Engineer: How does a small protein grip a site that combines a strand's hydrogen-bonding edge, greasy side chains and scattered charges? The target is a prophage antirepressor-like protein from Rhizobium, possibly one domain of it.

Target sequence: MEHPRINAMFIVSHDETIPPMRLRFVEIDGASHFLAKDTAQYAGLQADEDGDFRSTLAAFDVPFTDSLVHDRGNTFGPVALVTEEGAARLRTEAKKQNER

Starting 93-residue minibinder: NIDYDEDLRLAAVIEEDGIRYTFYERLDPYVVIVKIVITDLKTGEESIRYFVIPSEEPMSLEEQKRALRRILRAAKIFGIPVKDSDFAPVFNQ

Folding the sequences together gives this model.
């Protein structure tokens, strides 16, 4: 099976003091799947002690799939991928956490 | 060297929960941009977000529309209450 190819969008603020944020995604069967790392970082979550977000995804009961991915001729990973629905849930849980 | 404000067209205006979201779009073979001006109607405070998908190879119009749809879905995930139907004239061109 060929590994999915990385695409990226960039979220840029008018405030020059805020750096652009990358949100990477792949297309699987016509649906976007987002890299959980980029999604969690944009939602304001902190990485765990290993620099990873998988334990946070599990704690928030957000399903993810580990996948190898292609980026400009290189294969890397596995990366954790979440569906659009999973990304929305992750954002919702992050908002609840930051409100405590 | 992308000028995020070049060649933008007004695409939609949405108001929800005291916030106005004004959307501008640019469909181009090498870049798709959505600019969102977010206005708190109670305070008058504004912030601006750009969502940008660049491409090294030229995109067909259909590829540009798919990139636009991806931007709208990402914006919705992060709390901007936009639907594809709000951009219907852009998708139907």

Analyst: The binder pairs its fourth strand with target residues Phe10, Val12 and His14, and lays its first helix against the neighbouring surface. Every structure and binding outcome here is predicted, and none is measured.

Engineer: With that as the working design, assess whether Y50R+A74R damages binding.

Analyst: It does; predicted binding suffers badly. Binder Tyr50 originally pairs with and covers target Val12, while Ala74 meets target Met9. The variant has no reliable placement. Arginine may suit these nonpolar contacts poorly, but neither substitution is isolated.

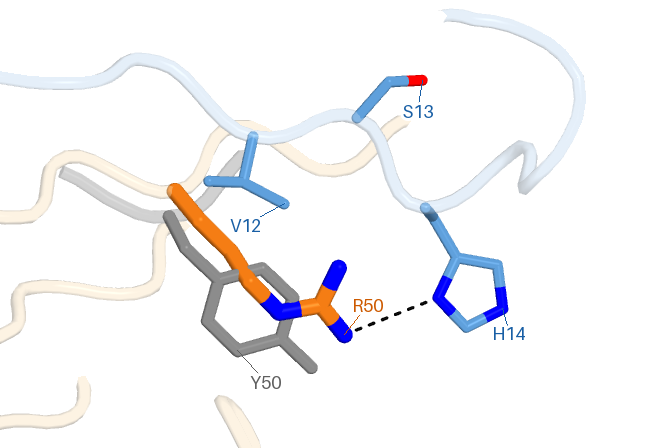
Y50R near target Val12, Ser13 and His14, with the old side chain gray, the new one orange and target residues blue. Throughout, dashed lines are the polar contacts of just the one model drawn; the text counts only contacts that most of the models share.

Engineer: Can I order I77T+F78Y without worrying about losing binding?

Analyst: No, binding is predicted to drop. Binder Thr77 keeps isoleucine's contacts with target Phe34, Glu84 and Ala87, adding a backbone hydrogen bond to Arg91. Binder Tyr78 keeps target Tyr42 but trades Arg91 for Ile11 and Leu23. The contacts don't explain the loss, though burying hydroxyls may be costly.

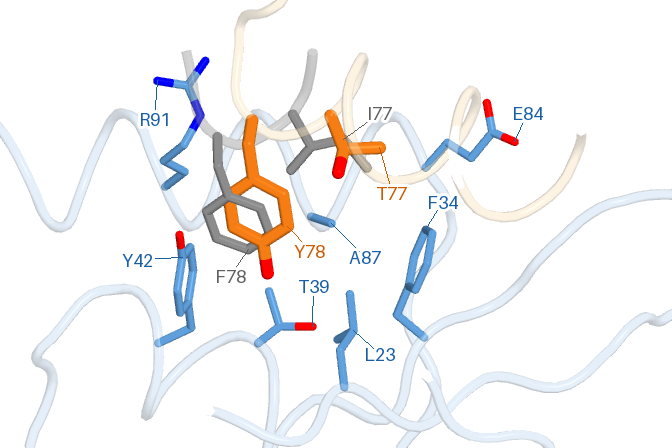
I77T+F78Y among target Leu23, Phe34, Tyr42, Glu84, Ala87 and Arg91.

Engineer: What happens when the binder carries R49Q+I71K?

Analyst: Predicted binding deteriorates sharply. Binder Arg49 starts against target Ile11, and Ile71 only grazes target Met9; afterwards the docking is uncertain. Lysine might disturb the binder's own packing, though the pair hides each substitution's share.

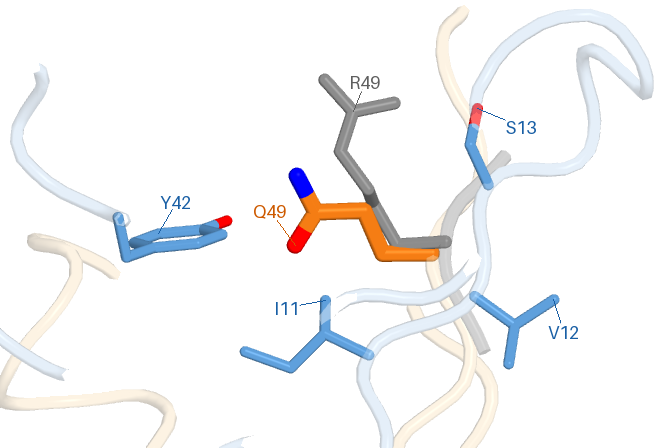
R49Q near target Ile11, Val12, Ser13 and Tyr42.

Engineer: Tell me if Y50Q compromises binding.

Analyst: Yes, modelled binding is compromised. Glutamine keeps the backbone hydrogen bond with target Val12 but loses the ring's packing there. Binder Ile48 also loses its backbone bond with target His14, suggesting that the ring helps hold the strands together.

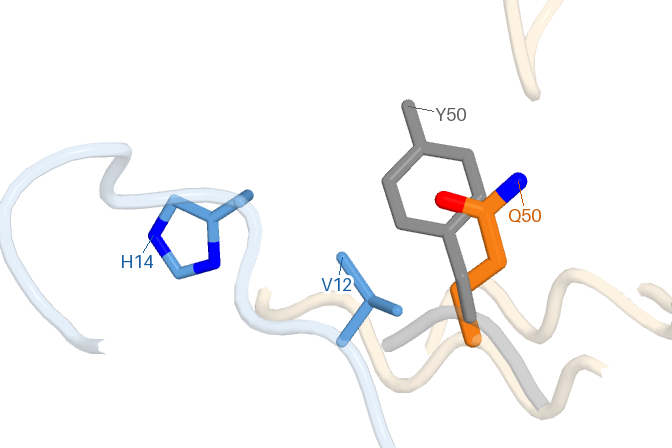
Y50Q beside target Val12 and His14.

Engineer: Characterise the effect of I77Y+F78I.

Analyst: Unfavourable: predicted binding suffers. Binder Tyr77 gains hydrogen bonds to target Thr39 and Arg91 but gives up Phe34 and Glu84. Binder Ile78 keeps target Tyr42 and loses Arg91. The new polar bonds apparently fail to repay the lost packing.

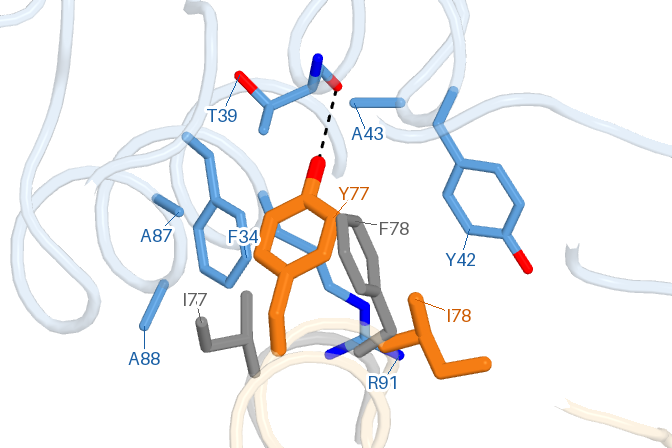
I77Y+F78I among target Phe34, Thr39, Tyr42, Ala87 and Arg91.

Engineer: Give a verdict on F78H: tighter, looser or the same?

Analyst: Looser, by prediction. Histidine still meets target Tyr42 but lacks phenylalanine's contact with target Arg91. A smaller, more polar ring probably fills this spot less well.

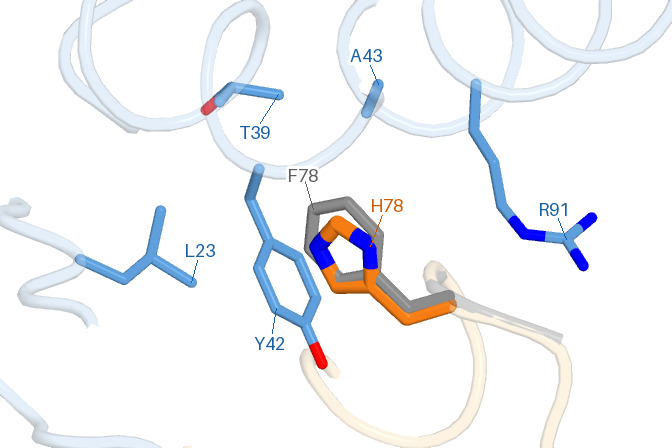
F78H near target Leu23, Tyr42 and Arg91.

Engineer: Assess whether I48V+Y50F damages binding.

Analyst: It doesn't; predicted binding is stable. Both positions keep their backbone bonds and packing with target His14 and Val12, and binder Phe50 also reaches His14. The tyrosine hydroxyl therefore looks dispensable. With no clear gain, the working design stays unchanged.

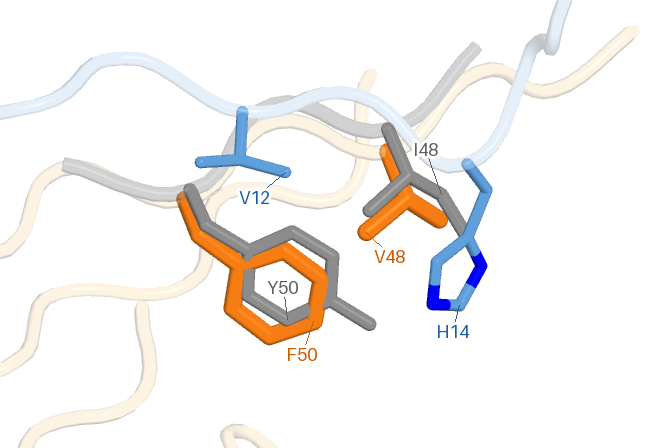
I48V+Y50F beside target Val12 and His14.

Engineer: Can I order R49I without losing binding?

Analyst: Yes, binding is expected to hold steady. Arginine rests on target Ile11, whereas isoleucine merely brushes Ile11 and Val12, so the arginine seems to contribute little. The substitution is not kept.

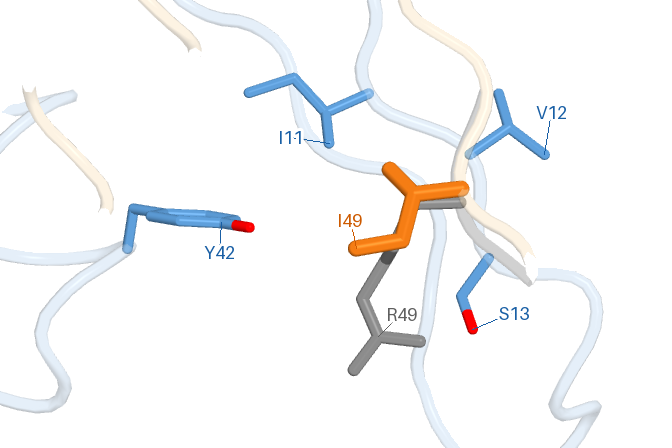
R49I near target Ile11, Val12, Ser13 and Tyr42.

Engineer: What happens to binding with V52R+P54I?

Analyst: It deteriorates severely in the prediction, with no dependable bound arrangement. Both original residues engage target Phe10, Val52 through its backbone and Pro54 through packing. Valine favours strands and proline restricts the backbone, so either replacement could unsettle this end of the pairing.

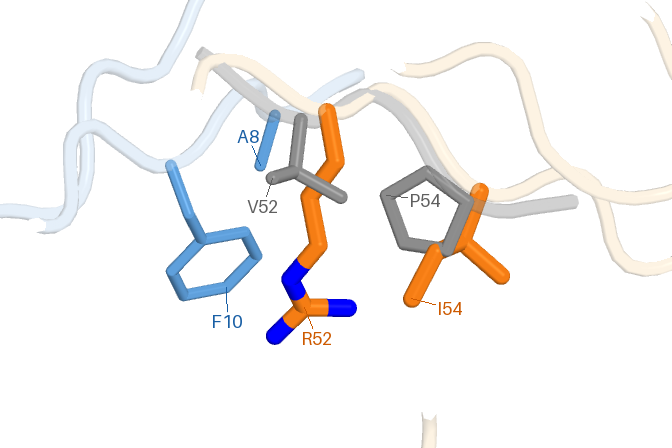
V52R+P54I beside target Ala8 and Phe10.

Engineer: Tell me if F51R compromises binding.

Analyst: Yes, predicted binding is heavily compromised. Binder Phe51 lies against target Ile11, and with arginine the complex is no longer convincingly defined. This single substitution suggests that the spot needs nonpolar packing and tolerates charge poorly.

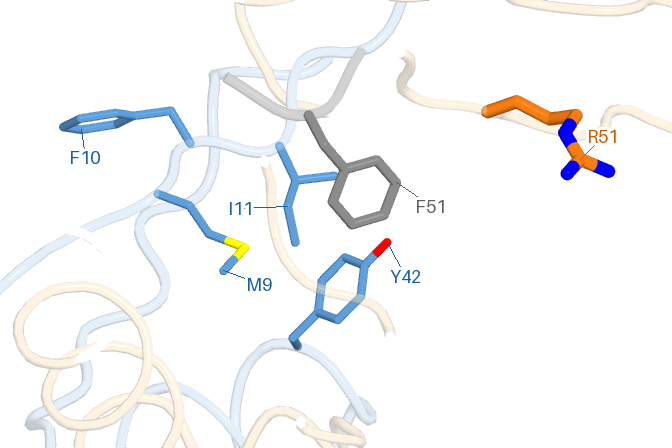
F51R laid onto the earlier design's pose, near target Met9, Phe10, Ile11 and Tyr42.

Engineer: Characterise the effect of R49L.

Analyst: Neutral: computed binding is essentially unaltered. Leucine touches target Ser13 instead of Ile11, and binder Phe78 picks up target Leu23. These shifts bring no evident benefit, so the starting sequence remains the working design.

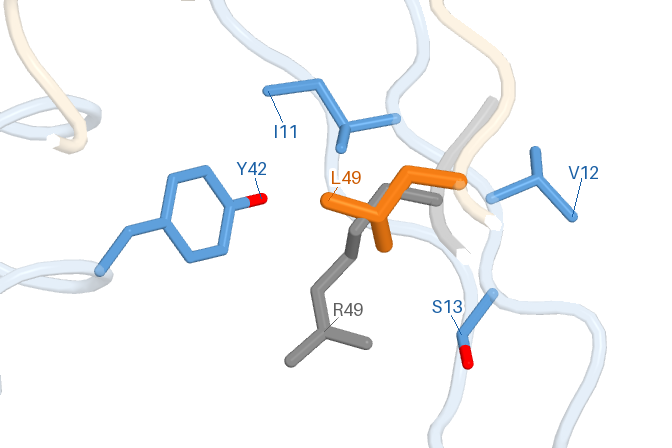
R49L near target Ile11, Val12, Ser13 and Tyr42.

Engineer: Give a verdict on R73A: tighter, looser or the same?

Analyst: Tighter, as modelled. Binder Arg73, on the first helix, forms a salt bridge with target Glu84. Alanine loses the bridge but still touches Glu84 and adds target Phe34. A small side chain may let the helix settle closer, and salt bridges often earn little once the cost of shedding water is paid. R73A joins the working design.

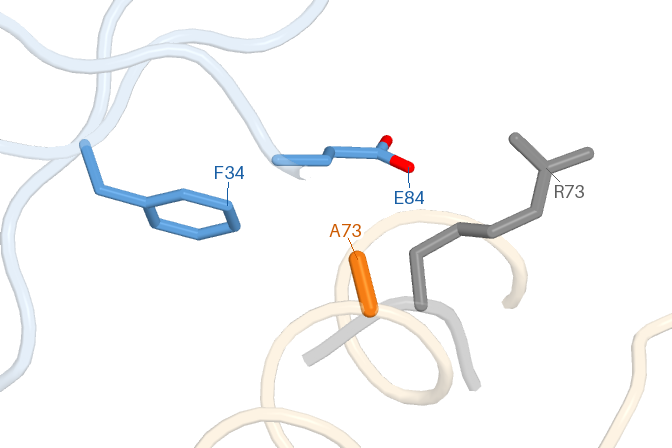
R73A beside target Phe34 and Glu84.

Engineer: Assess whether adding R70S damages binding.

Analyst: It doesn't; predicted binding improves. Serine replaces the salt bridge to target Glu27 with a hydrogen bond, while retaining packing on Phe25 and a hydrogen bond to Ser32. Binder Ala74 gains target Phe34, although Ile77 loses a backbone bond to target Arg91. The helix may be seating better. R70S is carried forward.

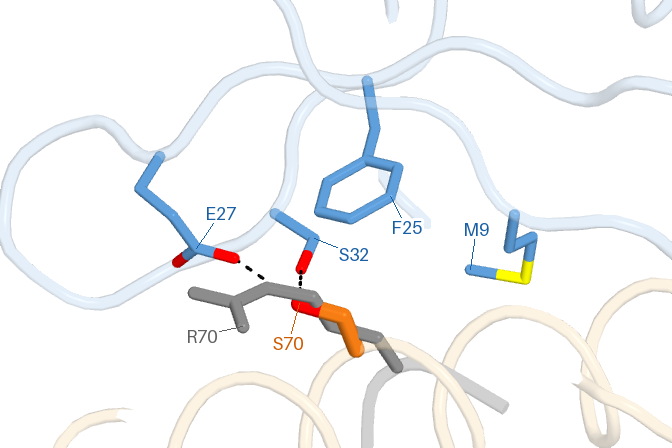
R70S among target Met9, Phe25, Glu27 and Ser32.

Engineer: Can I order F91L without worrying about binding?

Analyst: Yes, predicted binding holds steady. Binder position 91 sits on the second helix, where neither residue makes lasting contact with the target. The working design keeps phenylalanine.

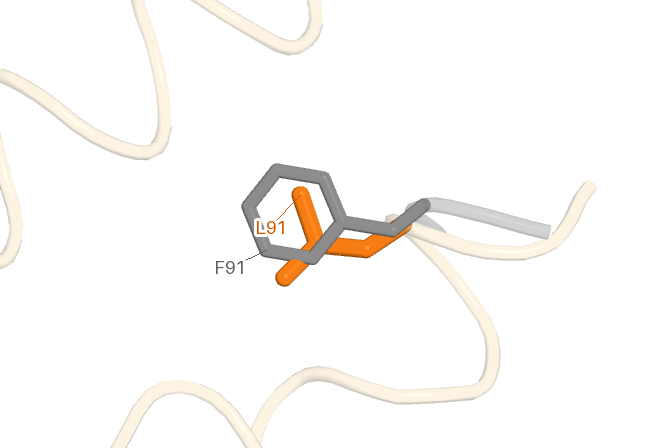
F91L, with no target residue close enough to be drawn.

Engineer: What happens when the binder carries R49W+K76R?

Analyst: Predicted binding improves. In the working design, Arg49 rests on target Ser13; tryptophan spreads across Ile11, Val12, Ser13, Ile18 and Met21. Binder Arg76 keeps lysine's salt bridge to target Glu84 and adds packing there, while Tyr50 loses its packing on target Val12. The broad indole plausibly covers nonpolar surface that isoleucine and leucine miss, but the credit cannot be divided. Both substitutions are kept.

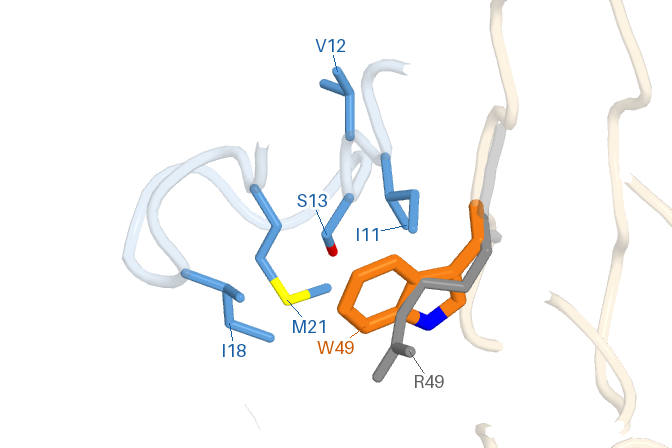
R49W among target Ile11, Val12, Ser13, Ile18 and Met21.

Engineer: Tell me if A73L compromises binding.

Analyst: Yes, computed binding weakens. Leucine touches target Phe34 and Glu84 just as alanine does, but binder Arg76 loses its packing on Glu84. Since arginine also fares worse than alanine here, bulk is the likely problem. Ala73 stays.

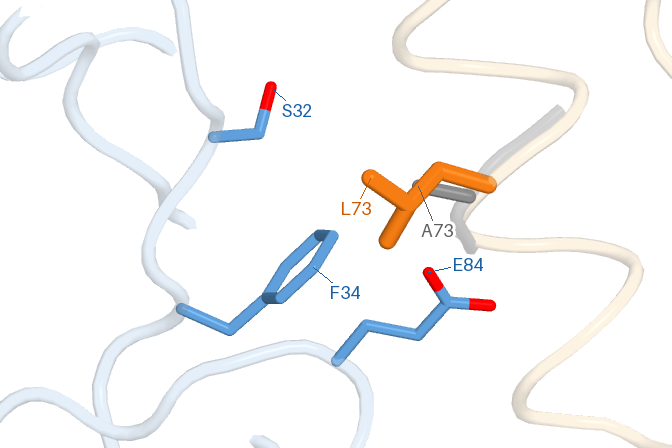
A73L near target Ser32, Phe34 and Glu84.

Engineer: Characterise the effect of S70H.

Analyst: Neutral: predicted binding is about level. In the working design, Ser70 contacts target Phe25 and hydrogen-bonds to Ser32. Histidine keeps both, adding packing and a hydrogen bond to target Glu27 without benefit. Smallness alone thus seems not to explain serine's advantage over arginine; a mostly uncharged hydrogen-bonding group may suffice. Ser70 stays.

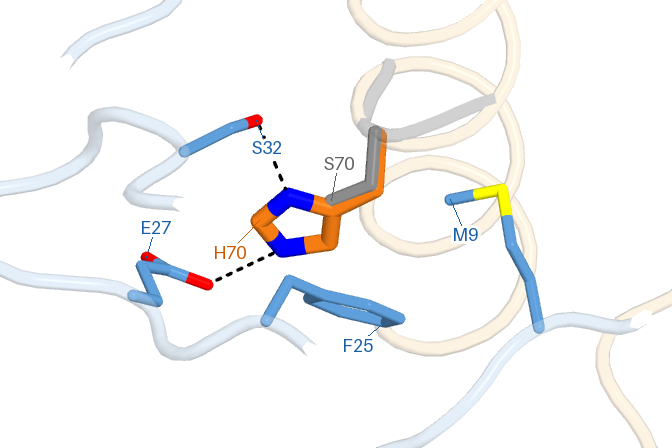
S70H among target Met9, Phe25, Glu27 and Ser32.

Engineer: Which design comes out best overall?

Analyst: The one carrying R49W+R70S+R73A+K76R, which is predicted to bind far better than the start.

Its sequence: NIDYDEDLRLAAVIEEDGIRYTFYERLDPYVVIVKIVITDLKTGEESIWYFVIPSEEPMSLEEQKRALRSILAAARIFGIPVKDSDFAPVFNQ

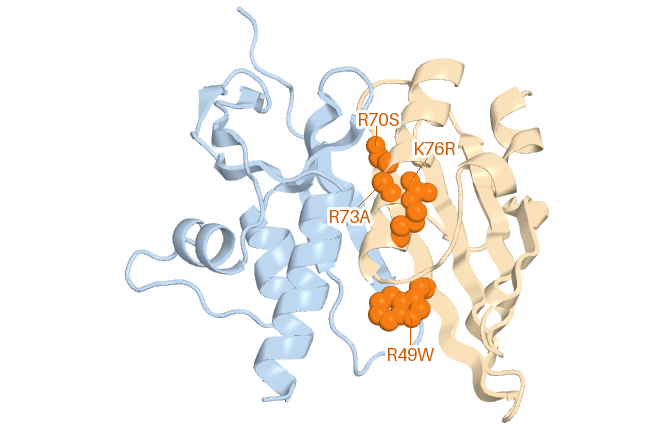
The final complex, with the target pale blue, the binder pale orange and side chains that differ from the start as orange spheres.

Engineer: What does this target want from a binder?

Analyst: The predictions favour a strand whose positions 48, 50 and 52 pair through the backbone with target His14, Val12 and Phe10. Along it they favour an aromatic ring at 50, Phe51 against target Ile11, and keeping Val52 and Pro54. Position 49 is tolerant, with tryptophan reaching target Ile18 and Met21 and helping when paired with Arg76.

On the binder's helix, they favour serine or histidine at 70 near target Ser32, a small alanine at 73 against target Phe34, and Arg76 bridging to target Glu84. Binder Ala74, Ile77 and Phe78 supply nonpolar packing on target Met9, Phe34 and Tyr42 respectively.

They disfavour glutamine at 50, bulk at 73, histidine at 78 and, above all, charge in place of nonpolar residues at the interface, shown most directly at 51. An extra hydrogen bond or salt bridge does not by itself promise tighter predicted binding.